The target is 2-C-methyl-D-erythritol 2,4-cyclodiphosphate synthase from an Actinomycetes bacterium.

Target sequence: MNISKLRTGVGVDAHKFGESGPCALAGLQWPETPRLLGHSDGDAAVHALCDAVLSACQLGDVGSFFGVDKPDMVGASGVAMISALRDFVTAKGFVINNVSLQIVGNQPKITLRRDEAQKVLSDALGAPVSVAATTSDEMGFTGRGEGIYVIANALVLAP

Starting minibinder: GGGASDEDAEEEKKIRQGLYQLVKQDKQNAKAAIKRMVMMFDGDEDNEELVNLLFKQIPIEKLFSEDVIDRLVKQFRAELKDQ

Predicted structure:
Amino acid sequence: MNISKLRTGVGVDAHKFGESGPCALAGLQWPETPRLLGHSDGDAAVHALCDAVLSACQLGDVGSFFGVDKPDMVGASGVAMISALRDFVTAKGFVINNVSLQIVGNQPKITLRRDEAQKVLSDALGAPVSVAATTSDEMGFTGRGEGIYVIANALVLAP
Amino acid sequence: GGGASDEDAEEEKKIRQGLYQLVKQDKQNAKAAIKRMVMMFDGDEDNEELVNLLFKQIPIEKLFSEDVIDRLVKQFRAELKDQ
């Protein structure tokens, strides 16, 4: 067996908050948190996850995948985006092993619903997704409460 | 197999060493990605403290938890036995 079939990928994304909720984040709705701005439902964790998986597979990025390969998915929900990506990469022979997410921001309070988020995202991906959250110690636009960063890491097995 | 359990242990060690090298490379890639993101969205001067904070909190250990490593080692070992 050739260990070089294992690939990692990193995805990052950032979104600013709008004026009112509900916020779509990590596959969940957060009614007390202002929505994240963007063209889809604004779920930065889903976008970072998809970027990490695509990077690990060496198949481009979220923008090219949904803009070129699946243009009818523009505006899709975060769960639908993950499911379409999963089908695409598995059809090319990749196995998604797992993903880890770090969500950085002052809100929402991810830890209160972490297990729920992990289940929703894992079911959509067909592989375990771990979710962690922290603040940026008042530094940067996340520390000012203006939005969130997400950092995702994916591990896949190439055909 | 059976009478080759010392060979199985050596093969597991080689697999684990390869996984640990992958962890090292992923950490380097993650730090580079964080620097680019912070530059794009927080392009203020002196953001190195923020980058270092975010890098220390990367969940790489969760991507390569001992459960994940053990599962991968067992998978690769099973494939070797089928050859």
């Amino acid at each position: 067996m050739n260990i070089s079939k294992l690939r990692t990928g990193v995805g990052v994304d950032a979104h600013k908050f709008g004026e009112s909720g509900p916020c779509a984040l990590a596959g969940l709705q957060w009614p007390e948190t202002p929505r994240l701005l963007g063209h889809s439902d604004g779920d930065a964790a889903v976008h970072a996850l998809c970027d990490a998986v695509l990077s690990a597979c060496q198949l481009g990025d979220v923008g090219s995948f949904f803009g070129v390969d699946k243009p009818d998915m523009v505006g899709a929900s975060g769960v639908a985006m993950i499911s379409a990506l999963r089908d695409f990469v598995t059809a090319k022979g990749f196995v998604i092993n797992n993903v880890s997410l770090q969500i950085v921001g002052n809100q929402p309070k991810i830890t209160l619903r972490r297990d729920e988020a992990q289940k929703v995202l894992s079911d959509a991906l067909g592989a375990p997704v771990s979710v962690a959250a922290t603040t940026s110690d008042e530094m940067g636009f996340t520390g000012r409460g203006e939005g969130i960063y997400v950092i995702a890491n994916a591990l896949v097995l190439a055909p | 197999g059976g009478g080759a359990s010392d060979e199985d242990a050596e093969e597991e060690k080689k697999i684990r060493q390869g996984l640990y090298q992958l962890v090292k490379q992923d950490k380097q890639n993650a730090k580079a990605a964080i620097k680019r993101m912070v530059m794009m969205f927080d392009g203020d001067e002196d953001n190195e403290e923020l980058v270092n904070l975010l890098f220390k909190q990367i969940p790489i250990e969760k991507l390569f938890s001992e459960d994940v490593i053990d599962r991968l080692v067992k998978q690769f070992r099973a494939e070797l036995k089928d050859q």

All structures and binding outcomes here were computed, and none was tested by experiment.

## Step 1: D44->N/F64->H

Introducing D44->N/F64->H into the binder sharply decreased its predicted affinity, and the variant could not be placed on the target with confidence. Both positions lay in loops. D44 had made no lasting contact, whereas F64 had rested against target T8 and L155. A more polar histidine may have suited that leucine poorly, though the two edits were not tested separately.

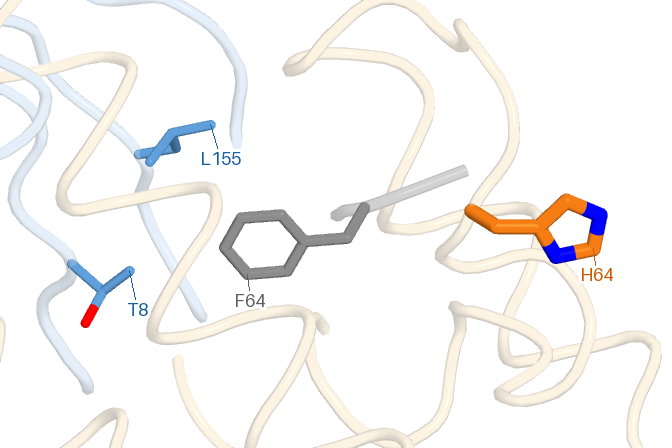
F64->H, laid onto the earlier design's pose near target T8 and L155, with the old side chain gray, the new one orange and target residues blue. Only one of the repeated predictions is pictured each time, with dashes for its possible hydrogen bonds; the text goes by what most predictions agree on, which may be fewer bonds.

## Step 2: L50->D

Against the target, L50->D made for a much worse binder in the model. Both side chains at this helix 2 position touched target M139, but neighboring binder residue L53 lost contact with target D137. The likely cost was putting a carboxylate, which prefers water, against a nonpolar methionine.

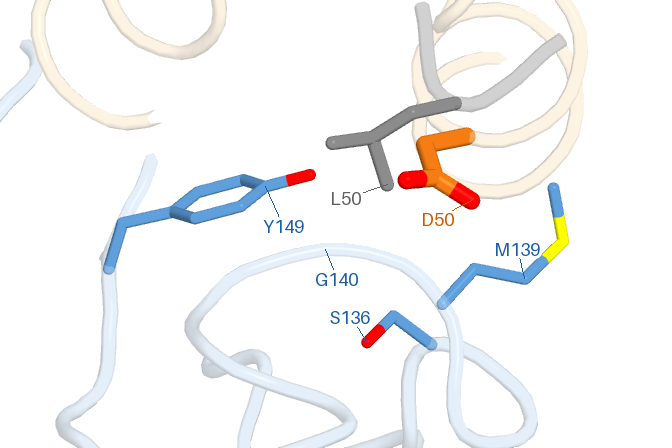
L50->D beside target S136, M139, G140 and Y149.

## Step 3: L53->P

L53->P lowered the computed affinity. Leucine had reached from helix 2 across target loop residues S136, D137 and M139, while proline only grazed M139. Proline is short and lacks the backbone NH that a helix needs, so it probably both uncovered the loop and strained the helix.

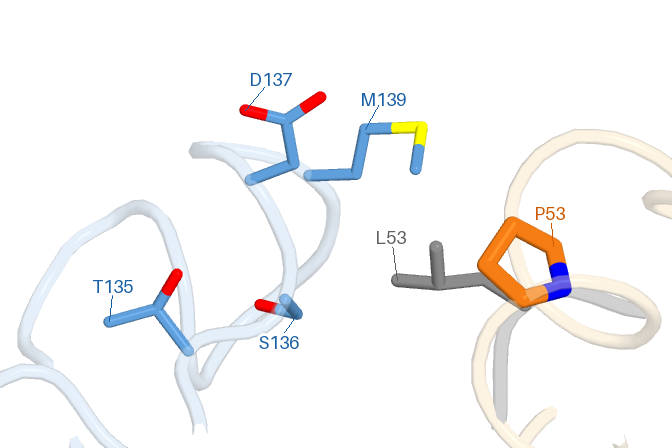
L53->P with target T135, S136, D137 and M139.

## Step 4: F41->M

The predicted effect of F41->M was roughly neutral. Methionine kept this helix 1 position's contacts with target A14 and Y149 and also reached K16 and F141, while binder L22 and E79 lost contacts elsewhere. A flexible hydrophobic chain could apparently stand in for the ring. The starting design remained the running best.

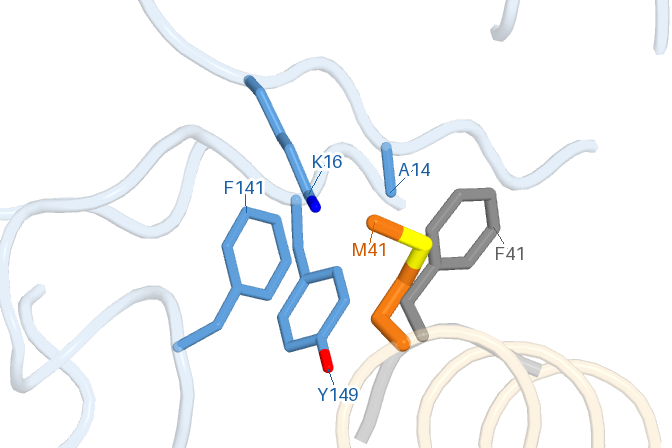
F41->M among target A14, K16, F141 and Y149.

## Step 5: I58->N/I60->V

Introducing I58->N/I60->V increased the binder's predicted affinity. I58, in the loop before helix 3, had only brushed target N153, and the new asparagine hydrogen-bonded to it. At position 60 in helix 3, valine was as marginal a contact as isoleucine. Pairing an amide with an amide was a plausible source of the gain, but neither edit was isolated. Both were carried forward in the new running best.

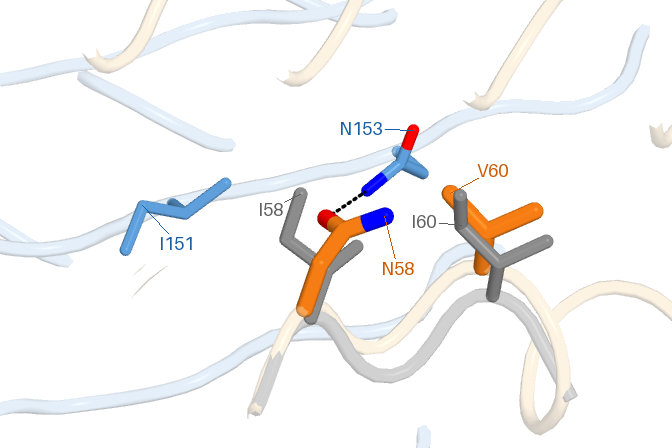
I58->N/I60->V near target I151 and N153.

## Step 6: D26->S/L54->N

D26->S/L54->N made for an essentially unchanged binder in the prediction and was not kept. In helix 1, serine preserved the aspartate's hydrogen bond to target T8 but lost its packing there. In helix 2, position 54 stayed against target Y149, left V104 and gained a backbone hydrogen bond to Q102. Binder N58 lost its bond to target N153, suggesting that this bond was dispensable or its loss was offset.

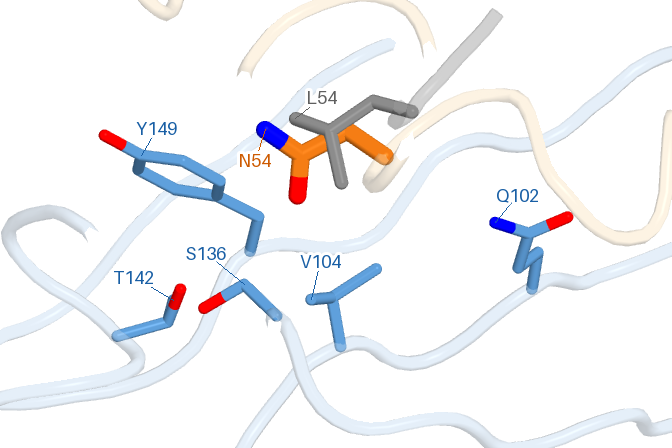
L54->N with target Q102, V104, S136, T142 and Y149.

## Step 7: V38->A/P59->E

V38->A/P59->E reduced the modelled affinity. Position 38 in helix 1 hardly met target Y149 with either side chain. P59, in helix 3, had lain along target strand residues S100, L101 and Q102, with a backbone hydrogen bond to S100. Glutamate retained only the Q102 contact. Proline's rigid ring may have held the backbone against the strand, although the alanine could also have contributed to the decline.

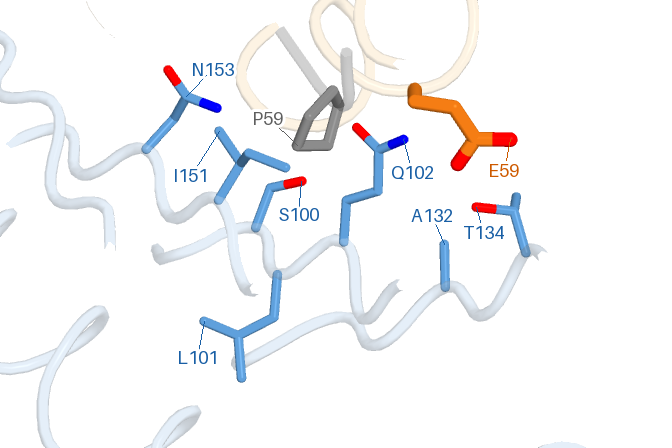
P59->E with target S100, L101, Q102, A132, T134, I151 and N153.

## Step 8: M37->W

The computed effect of M37->W was strongly unfavorable, and no reliable bound arrangement emerged. Methionine had extended from helix 1 onto target V12, Y149 and I151. That hydrophobic patch presumably accommodated a slender, flexible chain but had no room for a rigid indole.

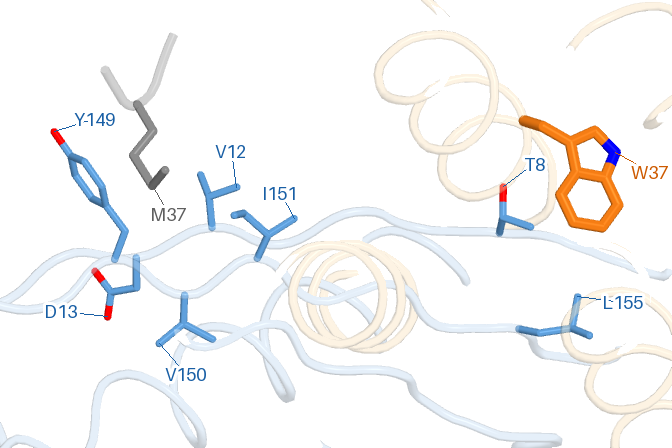
M37->W, laid onto the earlier design's pose, with target T8, V12, D13, Y149, V150, I151 and L155.

## Step 9: N29->W

Introducing N29->W left the predicted affinity about where it was. Asparagine in helix 1 had skimmed target V10, and tryptophan merely skimmed T8 and V10. The position seemed too peripheral for a large ring either to clash or to bury useful surface, and the edit was not retained.

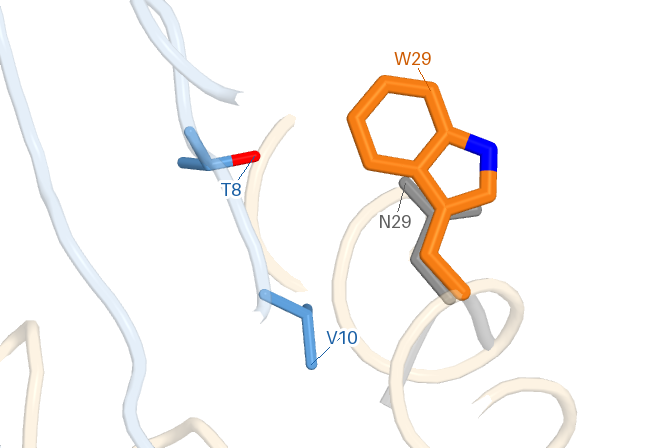
N29->W near target T8 and V10.

## Step 10: D42->M/P59->W

D42->M/P59->W made for a worse binder in the model. From helix 1, D42 had formed a salt bridge with target R144 and hydrogen bonds to Y149 and the F141 backbone. Methionine still touched G140 and F141 but supplied none of these polar links. W59 kept the backbone bond to target S100, while its packing shifted from S100 and L101 toward I151 and N153. Losing the aspartate's network was a likely cost, though the proline replacement may have shared the blame.

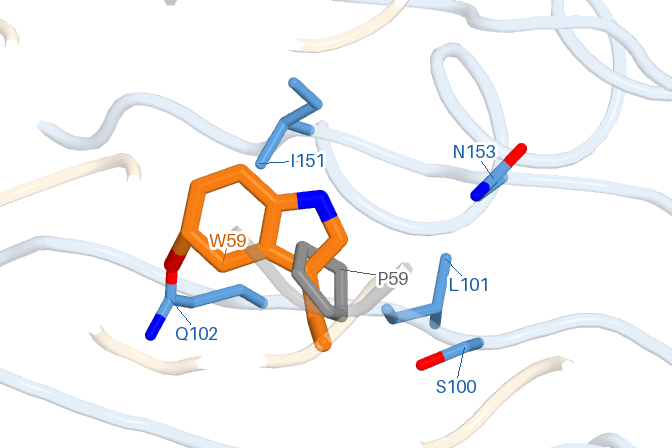
P59->W with target S100, L101, Q102, I151 and N153.

## Step 11: E49->D

E49->D kept the computed affinity roughly level. Glutamate in helix 2 had leaned on target M139, which the shorter aspartate scarcely reached. Contacts elsewhere were both gained and lost, so the extra reach appeared to matter little. The running best stayed as it was.

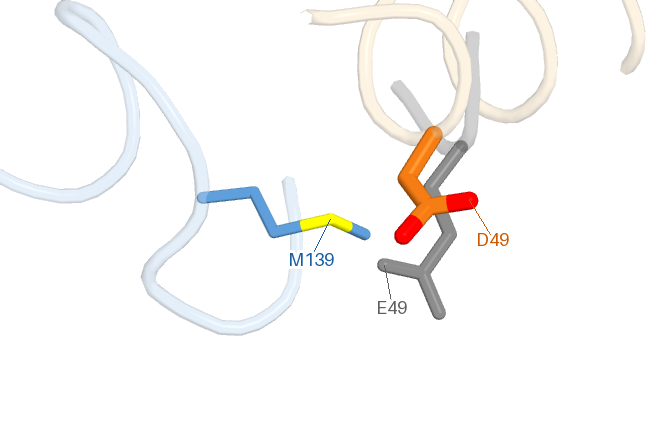
E49->D beside target M139.

## Step 12: A30->Y

The predicted effect of A30->Y was favorable. Alanine in helix 1 had touched only target V10. Tyrosine kept that contact, extended onto I151 and N153, and hydrogen-bonded to Q102. Binder D26 gained a hydrogen bond to target N153 as binder N58 lost its own, and binder L54 gained a backbone bond to target Q102. The ring probably filled spare room over the strands while its hydroxyl found a polar partner. This edit joined the running best.

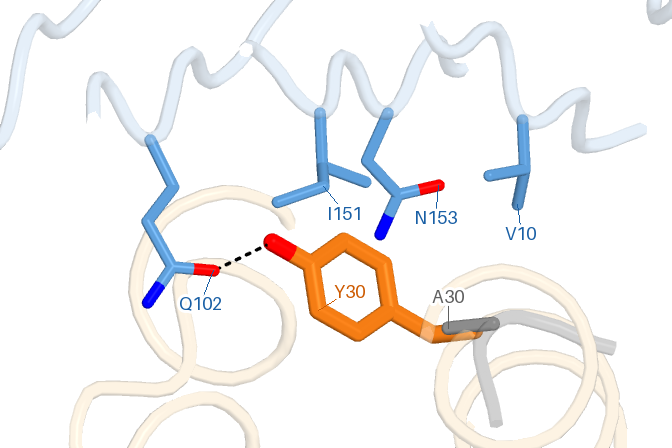
A30->Y with target V10, Q102, I151 and N153.

## Step 13: D42->Y/L54->M

Introducing D42->Y/L54->M greatly decreased the predicted affinity. Like methionine before it, tyrosine at 42 touched target G140 and F141 without the salt bridge or hydrogen bonds. M54 exchanged target V104 for Y149 and lost the backbone bond to Q102, and binder Y30 also lost its bond to that residue. Both replacements of D42 thus pointed to a need for its carboxylate, although each had come with another edit.

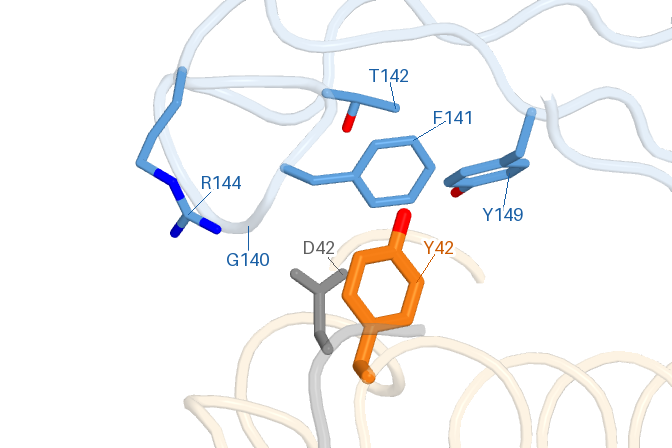
D42->Y with target G140, F141, T142, R144 and Y149.

## Step 14: L63->V

L63->V made for a weaker binder, as modelled. Leucine in helix 3 had packed against target N98, V99, N153, A154 and L155. Valine kept the backbone hydrogen bond to N98, still touched N153 and L155, and picked up S100, but no longer packed against N98, V99 or A154. The shorter, branched chain apparently underfilled the site.

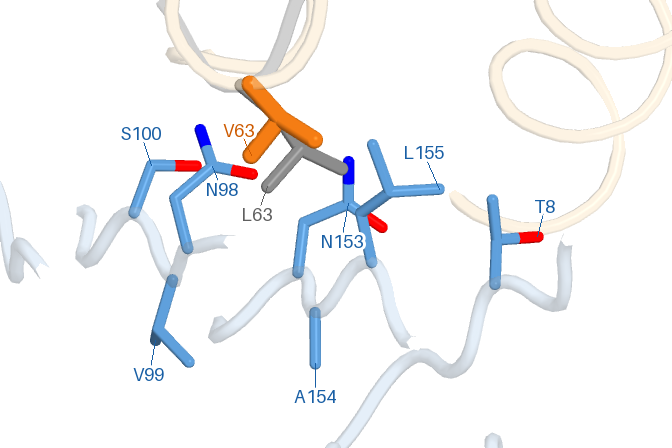
L63->V with target T8, N98, V99, S100, N153, A154 and L155.

## Step 15: L53->F/L72->Q

L53->F/L72->Q lowered the predicted affinity by a wide margin. F53 covered the same target loop residues as leucine. In helix 4, L72 had rested on target L6, whereas glutamine left it and hydrogen-bonded to N97. Binder L54 and Q57 also lost hydrogen bonds to target Q102 and T134. The missing hydrophobic contact, displacement by the bulkier ring, or both could have been responsible.

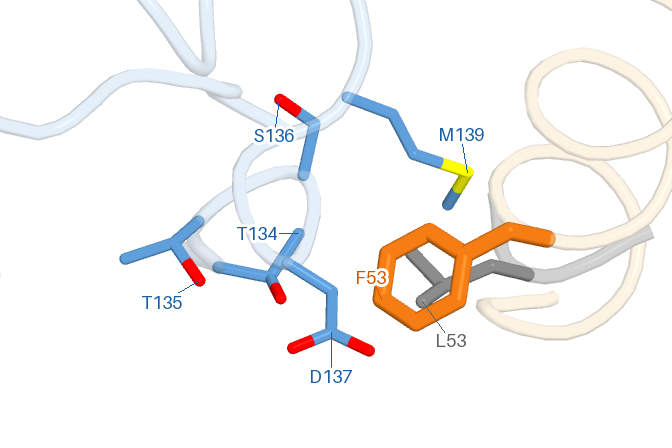
L53->F with target T134, T135, S136, D137 and M139.

## The final design

The best design overall carried A30->Y/I58->N/I60->V. It was predicted to bind far better than the starting design, with a confidently modelled interface.

Final sequence: GGGASDEDAEEEKKIRQGLYQLVKQDKQNYKAAIKRMVMMFDGDEDNEELVNLLFKQNPVEKLFSEDVIDRLVKQFRAELKDQ

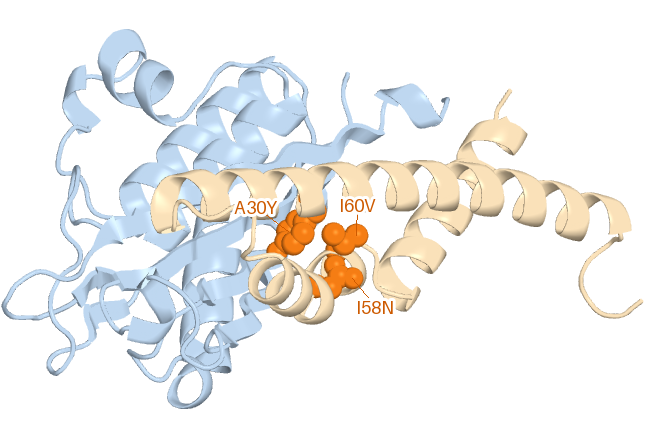
The whole final complex, with the target pale blue, the binder pale orange and the side chains that differ from the start as orange spheres.

The predictions favored hydrophobic side chains sized to the target's strands: slender methionine over tryptophan at binder position 37, leucine over valine at 63, and phenylalanine or methionine at 41. Position 30 rewarded a tyrosine that could cover target V10 and I151 while bonding to Q102. Against the target's M139 loop, leucines at 50 and 53 were preferred to aspartate and proline, respectively.

With less certainty, since the edits came in pairs, the predictions favored N58 with V60, an aspartate at 42 facing target R144, proline at 59, and nonpolar F64 and L72 against target L155 and L6. Positions 29 and 49 tolerated the changes tried without benefit. The changes to avoid were charge against nonpolar surface, proline within helix 2, excess bulk at 37, and shortening the well-seated leucine at 63.